The binder covers a patch of a bacterial glyoxalase/bleomycin resistance protein/dioxygenase made up of several strands, a short helical stretch and the neighbouring loops. This surface mixes aromatic and aliphatic side chains with polar groups and exposed backbone. The binder, a helical miniprotein of 93 residues, meets it mainly through helices 4 and 5 and the loop between them.

Target sequence: MSAAKGVLGVRAFIPARDFALSQRFYAALGFEAGHVDAQVAVLTLGESGIILQNYYEKAFAENCMVQLMVEDVDDWWARAVPPGLAAEFDVQHPKPPVMQSWGLKVGFIWDPSGVLWHVTQRPA

Starting binder sequence: RLVEALARYLEDPSREEEVLAAIRAAPGYNEDSLELGAYAGREFEALPPEVQERVIEALAKDAGSFDGMSPAQQLNTAAFVMARLTELWERSQ

In silico complex, binder last:
């Protein structure tokens, strides 16, 4: 019997310097909110998700990276990343997907706390 | 750029100070990043020579993709690049 049987997913706890701002940021990327209270917000995107924490340490945020695997990264990027994301949320300008020399096509998004997302196309 | 200094150091270990200077100058400097740099160097030395060459090439060629990353994000992305290129090399054997 495989350990994979019955697994419904995994969710990482992600820091937030400004909890409300981060909730709006992820909503702008199309995440849906489930449970929300003063300490955590459960945010889902398809079968993926995160748990946003109302807790922040600079070292935690700077060491935090998330890989979001998608089937077609150009299509996802066009549908999900608003052109004004950086200005609206005062985040670093997203880097649109390009094929990297390590064989993955990747776009980069920073959240308002400095958490880095590698939006990565599923390899062929 | 830190990742470019890393690539040069991986090719020539006498360039350690260039990496240290780049870490200290990077946005979001964190003292723990110095230990991450040392760890990345040890992981690199254990790689097959063919993978070592590909890692150096990738970090130098795509250095601009690392712009905006914290030192920890850059070093851990470089470690992921090492793992990914090792995987591709193993599949090709």
């Amino acid at each position: 019997m495989s350990a994979a049987k019955g697994v419904l997913g995994v969710r990482a706890f992600i820091p937030a310097r400004d909890f409300a701002l981060s909730q709006r940021f992820y909503a702008a990327l199309g995440f849906e909110a489930g449970h929300v209270d003063a300490q955590v917000a459960v945010l889902t995107l398809g079968e993926s998700g995160i748990i946003l924490q109302n807790y922040y340490e600079k070292a935690f945020a700077e060491n935090c990276m998330v890989q979001l695997m998608v089937e077609d990264v150009d299509d996802w990027w066009a549908r999900a990343v608003p052109p004004g994301l950086a200005a609206e949320f005062d985040v670093q300008h997203p880097k649109p997907p390009v094929m990297q020399s390590w064989g993955l096509k990747v776009g980069f998004i920073w959240d308002p706390s400095g958490v880095l997302w590698h939006v990565t196309q599923r390899p062929a | 750029r830190l990742v470019e200094a890393l690539a040069r150091y991986l090719e020539d270990p006498s360039r350690e100070e260039e990496v240290l200077a780049a870490i200290r100058a990077a946005p979001g400097y964190n003292e723990d990043s110095l230990e991450l740099g040392a760890y990345a160097g040890r992981e690199f030395e254990a790689l097959p020579p063919e993978v070592q060459e590909r890692v150096i090439e990738a970090l130098a060629k795509d250095a601009g993709s690392f712009d905006g990353m914290s030192p920890a994000q850059q070093l851990n992305t470089a470690a992921f690049v090492m793992a990914r290129l090792t995987e591709l090399w193993e599949r090709s054997q």

Every structure, and every gain, loss or unchanged result described here, is estimated by computation rather than measured. Each mutant is built from and compared with the working design, the best found up to that point. Residues belong to the binder unless assigned to the target.

The first mutant combines G64D, F66M and M69W. The backbone of G64 hydrogen-bonds to target K95, F66 rests on target W102, and M69 lies against target F108 and L116. The mutant is predicted to bind far worse, and no reliable complex emerges. A rigid tryptophan may not fit where methionine does, although the three effects cannot be separated.

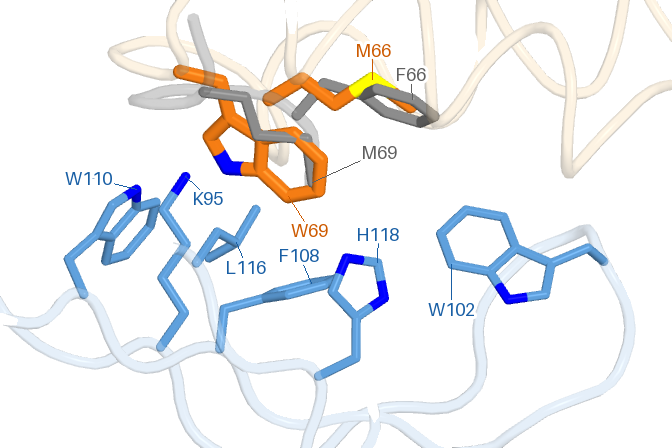
M69W and F66M near target W102, F108, W110 and L116, with old side chains in gray, new ones in orange and target residues in blue. Throughout, dashed lines are the polar contacts of just the one model drawn; the description keeps to bonds found in a majority of the models.

L36M, K61A and L85Y alter residues that respectively graze target N63, graze target S101 and lean on target W102. The result is greatly inferior by the score, with the binder's placement uncertain. Since L85 has the only firm contact, crowding by tyrosine is a plausible cause.

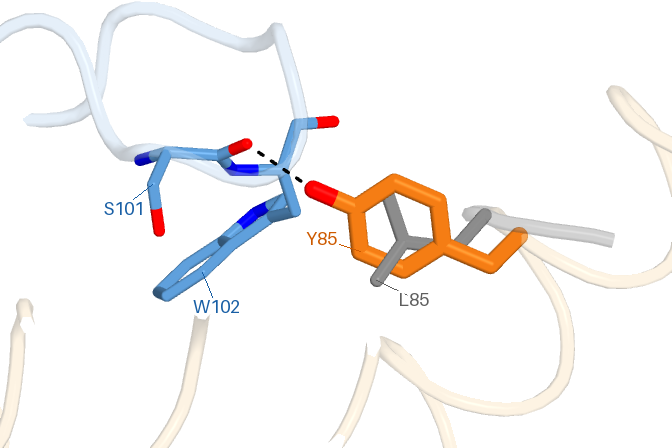
L85Y beside target S101 and W102.

G64L, F66Y and L85V change the backbone partner of target K95 and both an aromatic and an aliphatic neighbour of target W102. Binding is predicted to weaken sharply. No dependable arrangement is found, perhaps because the hydrophobic fit around W102 is disturbed from two sides.

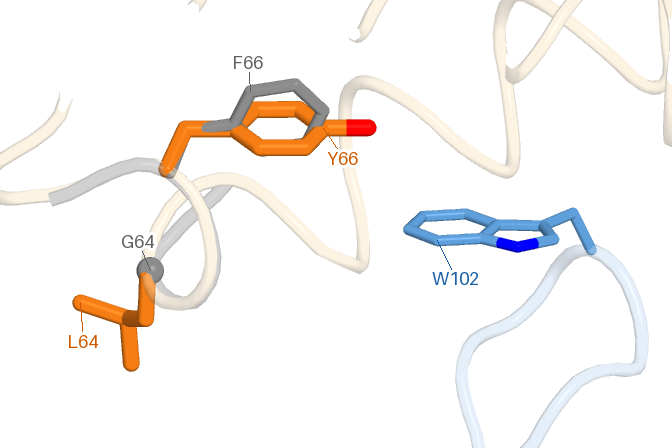
F66Y and G64L, shown with target W102.

G64D next appears with N76R and A78V. G64 bonds to target K95, N76 only brushes target N63 and M65, and A78 has no lasting target contact. The modelled interface improves, and this mutant becomes the working design. D64 keeps the backbone bond, and R76 both hydrogen-bonds to and lies against N63, while R54 loses its bond to the backbone of target S101. Arginine's reach may explain the gain, but aspartate or valine, which makes no steady contact, could contribute. G64D alone is also unlikely to explain the first mutant's result.

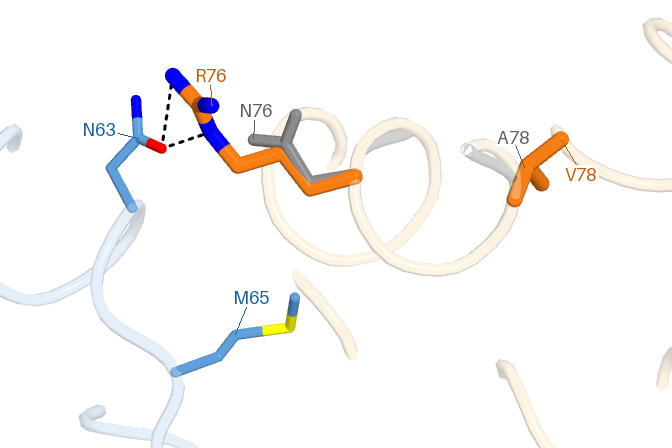
N76R and A78V with target N63 and M65.

R76E, F80M, V81L and L85D all fall in helix 5, where R76 engages target N63, F80 covers target L104, and V81 and L85 touch target W102. Predicted binding is much worse, and the model cannot settle on a complex. Glutamate cannot donate hydrogen bonds as arginine does, and aspartate puts a charge beside a hydrophobic ring; either could be costly.

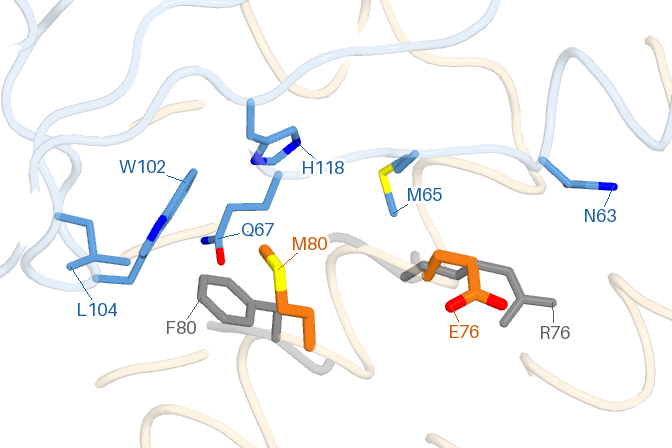
R76E and F80M with target N63, M65, W102 and L104.

Another mutant carries D64S, Q73H, R76K and F80H. D64, R76 and F80 contact target K95, N63 and L104 respectively. Q73 hydrogen-bonds to the backbone of target E62, C64 and G114 and nestles against target E62, M65 and L116. The score is essentially unchanged, so the working design stays. S64 retains the K95 bond, H73 keeps the bonds to E62 and C64 but not G114, and K76 bonds to N63 and its backbone while touching M65. H80 makes only faint contact, whereas T77 gains a bond to target H118 and A58 settles against target S101. Gains and losses may cancel.

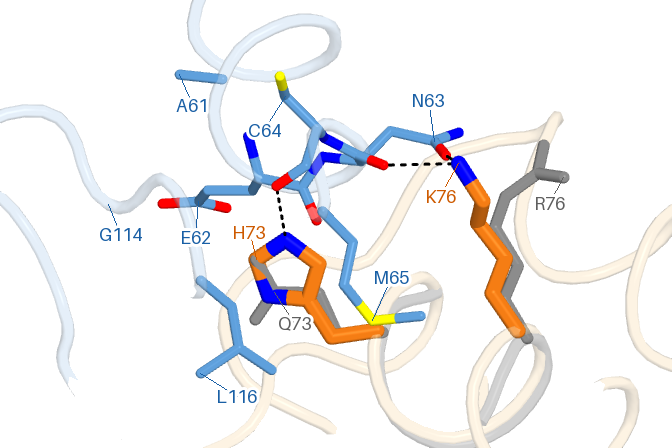
Q73H and R76K among target E62, N63, C64, M65, G114 and L116.

N30T, S33D and A40V affect helix 3 and the preceding loop, at positions without steady target contact. The mutant is superior by the score and becomes the working design. The new residues also stay clear of the target, and R76 keeps its hydrogen bond to target N63 but no longer packs there. The contacts do not explain the gain, which may arise within the binder's fold.

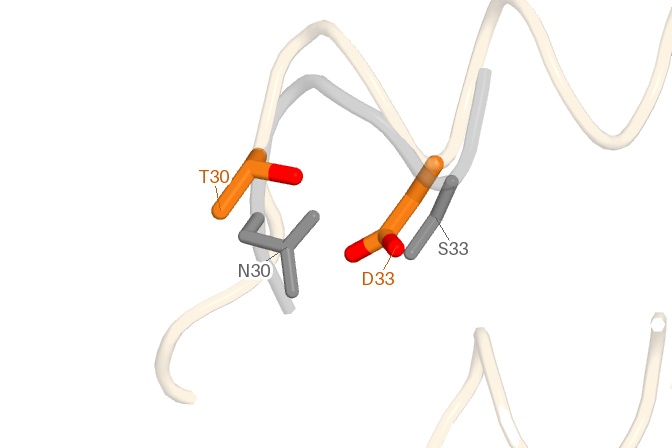
N30T and S33D, with no target residue close enough to be drawn.

G28V, Q73E, R76G and L85Y replace a glycine skimming target K58, the glutamine bonded to the target backbone, the partner of target N63 and a leucine on target W102. The modelled interface deteriorates severely, leaving no trustworthy pose. Glutamate lacks the amide hydrogens that can bond to backbone carbonyls, and glycine may loosen helix 5.

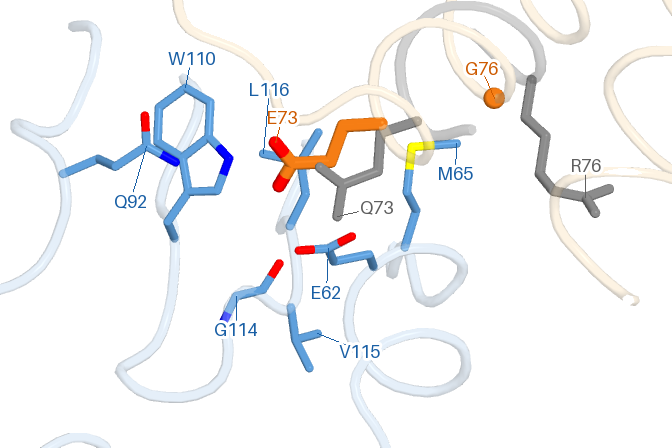
Q73E and R76G overlaid on the working design's pose, near target E62, M65, G114 and L116.

In G28A, K61V, F66Y and T77V, the first two positions lightly touch target K58 and S101, while F66 meets target W102 and T77 meets target H118. The combination is predicted to weaken binding greatly. A28 and V61 remain marginal, Y66 loses steady contact, and V77 lies against target M65 instead. G68 loses its bond to target W110, S70 its bond to target E62, and Q73 its packing on E62. The added hydroxyl at position 66 may displace the connecting loop.

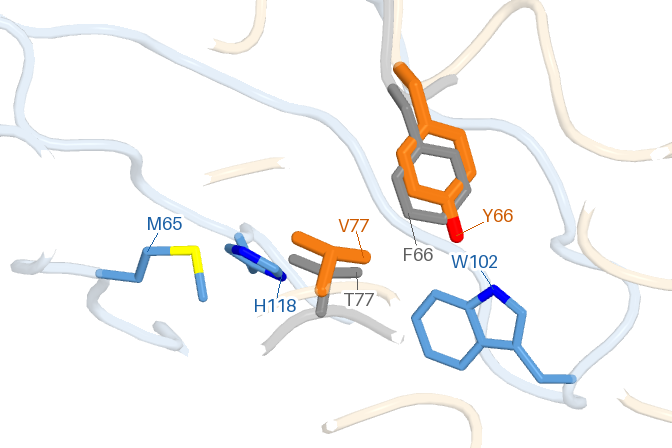
T77V and F66Y with target M65, W102 and H118.

A58D, S65A and V81R act on an alanine at the edge of target S101 and W102, a serine hydrogen-bonded to target Q100, and a valine against W102. This mutant is far inferior by the score and yields no credible complex. Alanine cannot supply serine's hydroxyl, and the new charged side chains may fit poorly beside the tryptophan.

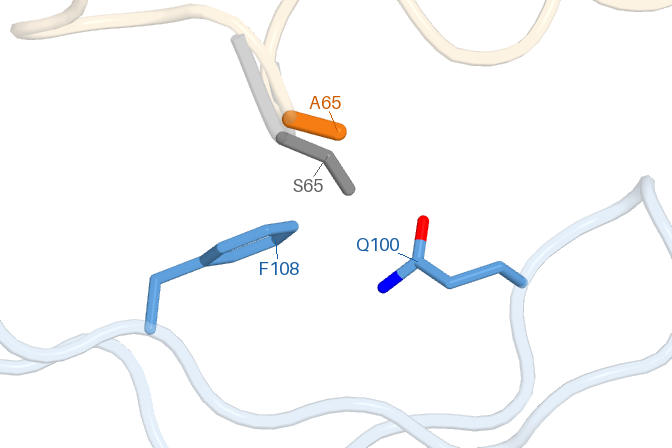
S65A with target Q100 and F108.

D62N, F66N and S70E come next. D62 hydrogen-bonds to target S101 and its backbone, F66 packs against target W102, and S70 bonds to the backbone of target E62. A steep fall in predicted binding follows, with the docking unresolved. Likely liabilities are a weaker acceptor at 62, the missing ring at 66 and an acid placed near E62.

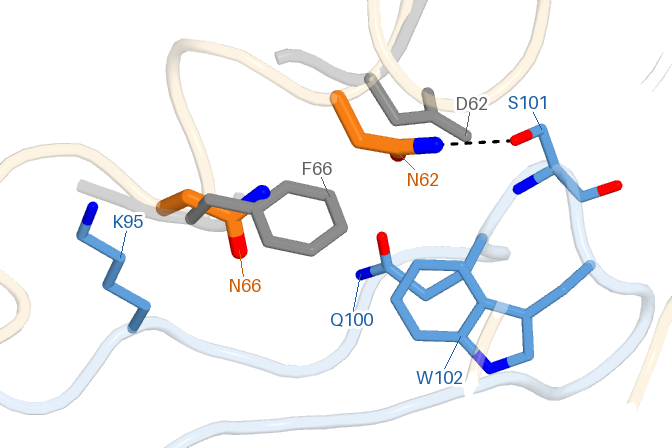
D62N and F66N with target K95, Q100, S101 and W102.

P27T, F66L and M69F replace a proline grazing target K58 and the hydrophobic residues on target W102 and on target F108 and L116. The modelled interface deteriorates markedly. T27 has no steady contact, and L66 leaves W102 and only brushes target K95. F69 adds packing on target W110 and the D67 backbone bonds to K95, but G68 loses its bond to W110 and Q73 its bond to target C64. Extra hydrophobic contact apparently fails to compensate for these losses.

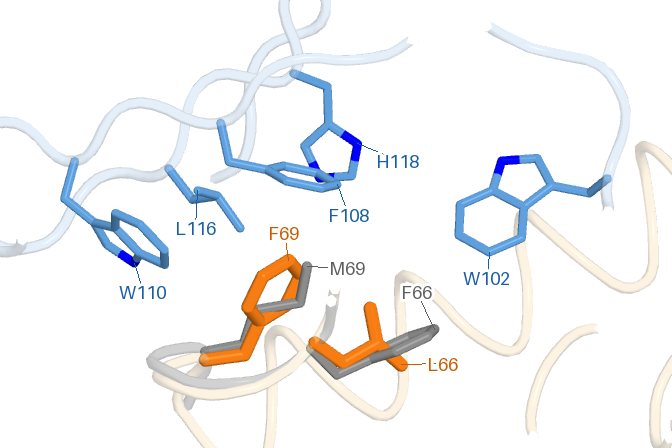
M69F and F66L against target W102, F108, W110 and L116.

A21R, I23L, E43Q and A60R are spread over helices 2, 3 and 4, where none of the original residues steadily touches the target. The mutant is predicted to bind better and becomes the working design. The replacements likewise make no lasting contact, although D62 now also rests on target W102. An indirect effect of helix packing or the more positive charge is possible, but the contacts leave the cause open.

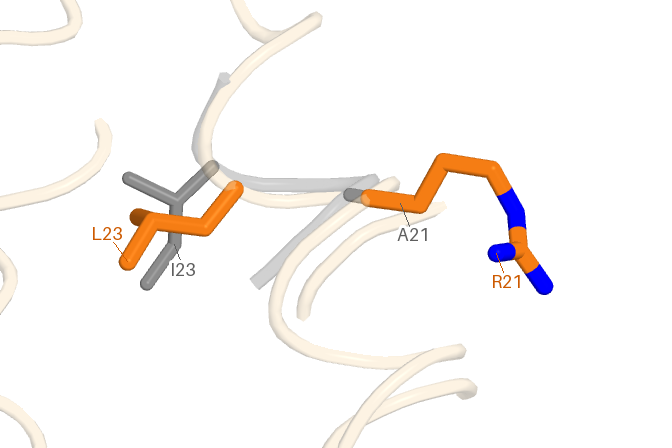
A21R and I23L, with no target residue near enough to show.

A58T, D62Y, Q73Y and R84D involve A58 and D62 beside target S101, Q73 on the target backbone, and R84, which bonds to the backbone of target W102 and G103 and lies over target W102 and L104. Binding is predicted to be far weaker, and no convincing pose remains. The tyrosines may be too bulky, and aspartate cannot replace arginine as a donor.

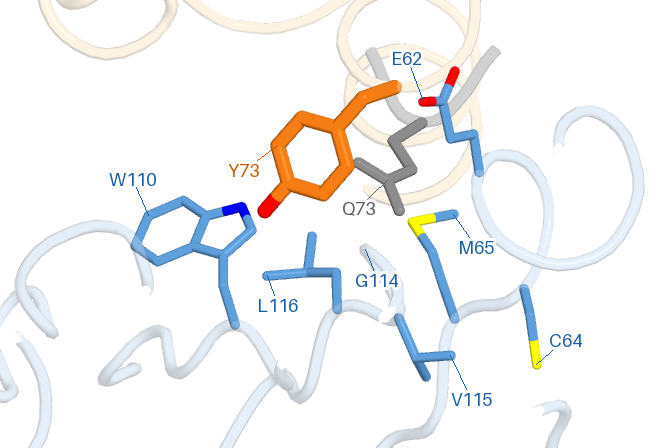
Q73Y among target E62, C64, M65, G114 and L116.

L36F, A58G, K61Y and A72D alter light contacts with target N63, S101 and W102, together with the firmer packing of A72 on N63. By the score, the mutant is greatly inferior. F36 and Y61 have no steady contact, G58 still grazes S101, D72 stays on N63, and R84 loses its bond to target G103. These modest shifts hardly explain so large a drop; repulsion between D72 and target E62, or helix destabilisation by glycine, may contribute.

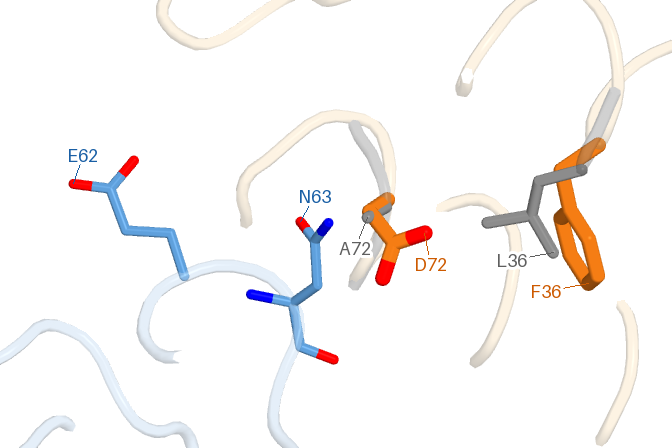
A72D and L36F with target E62 and N63.

Q73R, T77M and V81I enlarge the residues facing, respectively, the backbone around target C64, target H118 and target W102. The modelled interface deteriorates substantially. R73 adds a backbone bond to target A61, M77 also reaches target M65 and W102, I81 stays on W102, and D67 bonds to target Q92. However, F66 loses W102, and G68 and S70 lose their bonds to target W110 and E62. The added bulk may lever the loop out of position.

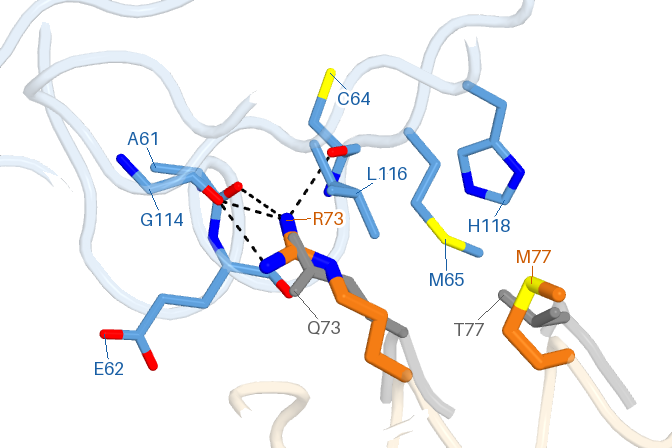
Q73R and T77M with target A61, E62, C64, M65 and H118.

D62F, D64Y and M69Y put aromatic rings in place of the residues contacting target S101, target K95, and target F108 and L116. Predicted binding weakens drastically, and the binder cannot be placed with confidence. Phenylalanine cannot make the side-chain bonds of D62, and the rings may crowd the interface.

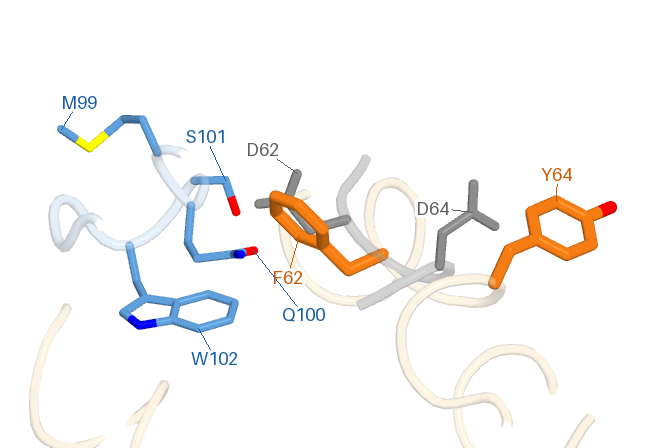
D62F and D64Y near target M99, Q100, S101 and W102.

The best design overall carries A21R, I23L, N30T, S33D, A40V, E43Q, A60R, G64D, N76R and A78V. It is far superior to the start by the score, and its interface is predicted with confidence.

Final binder sequence: RLVEALARYLEDPSREEEVLRALRAAPGYTEDDLELGAYVGRQFEALPPEVQERVIEALRKDADSFDGMSPAQQLRTVAFVMARLTELWERSQ

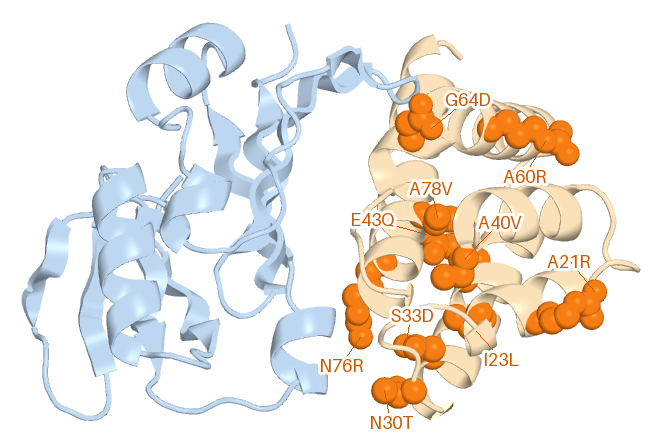
The final complex, with the target in pale blue, the binder in pale orange and side chains that differ from the start as orange spheres.

Because replacements always come in groups, preferences at single positions remain inferences. The predictions favor a hydrophobic cradle of F66, V81 and L85 around target W102, with flexible M69 on target F108 and L116, F80 on target L104, and compact A72 and T77 against target N63 and H118. They also favor retaining the polar anchors: D62 for target S101, S65 for target Q100, R84 for the backbone of target W102 and G103, and G68 and S70 in the connecting loop.

Position 73 appears to suit a medium-sized hydrogen-bond donor, glutamine or possibly histidine, and position 76 a long donor such as arginine or lysine. Position 64 binds through its backbone and accommodates glycine, aspartate or serine. The predictions disfavor replacing F66 or L85, placing aromatic rings at 62 or 69, introducing acids along the binding face of helix 5, and adding bulk that creates contacts at the expense of the loop's hydrogen bonds. With this core preserved, changes away from the interface can still improve predicted binding.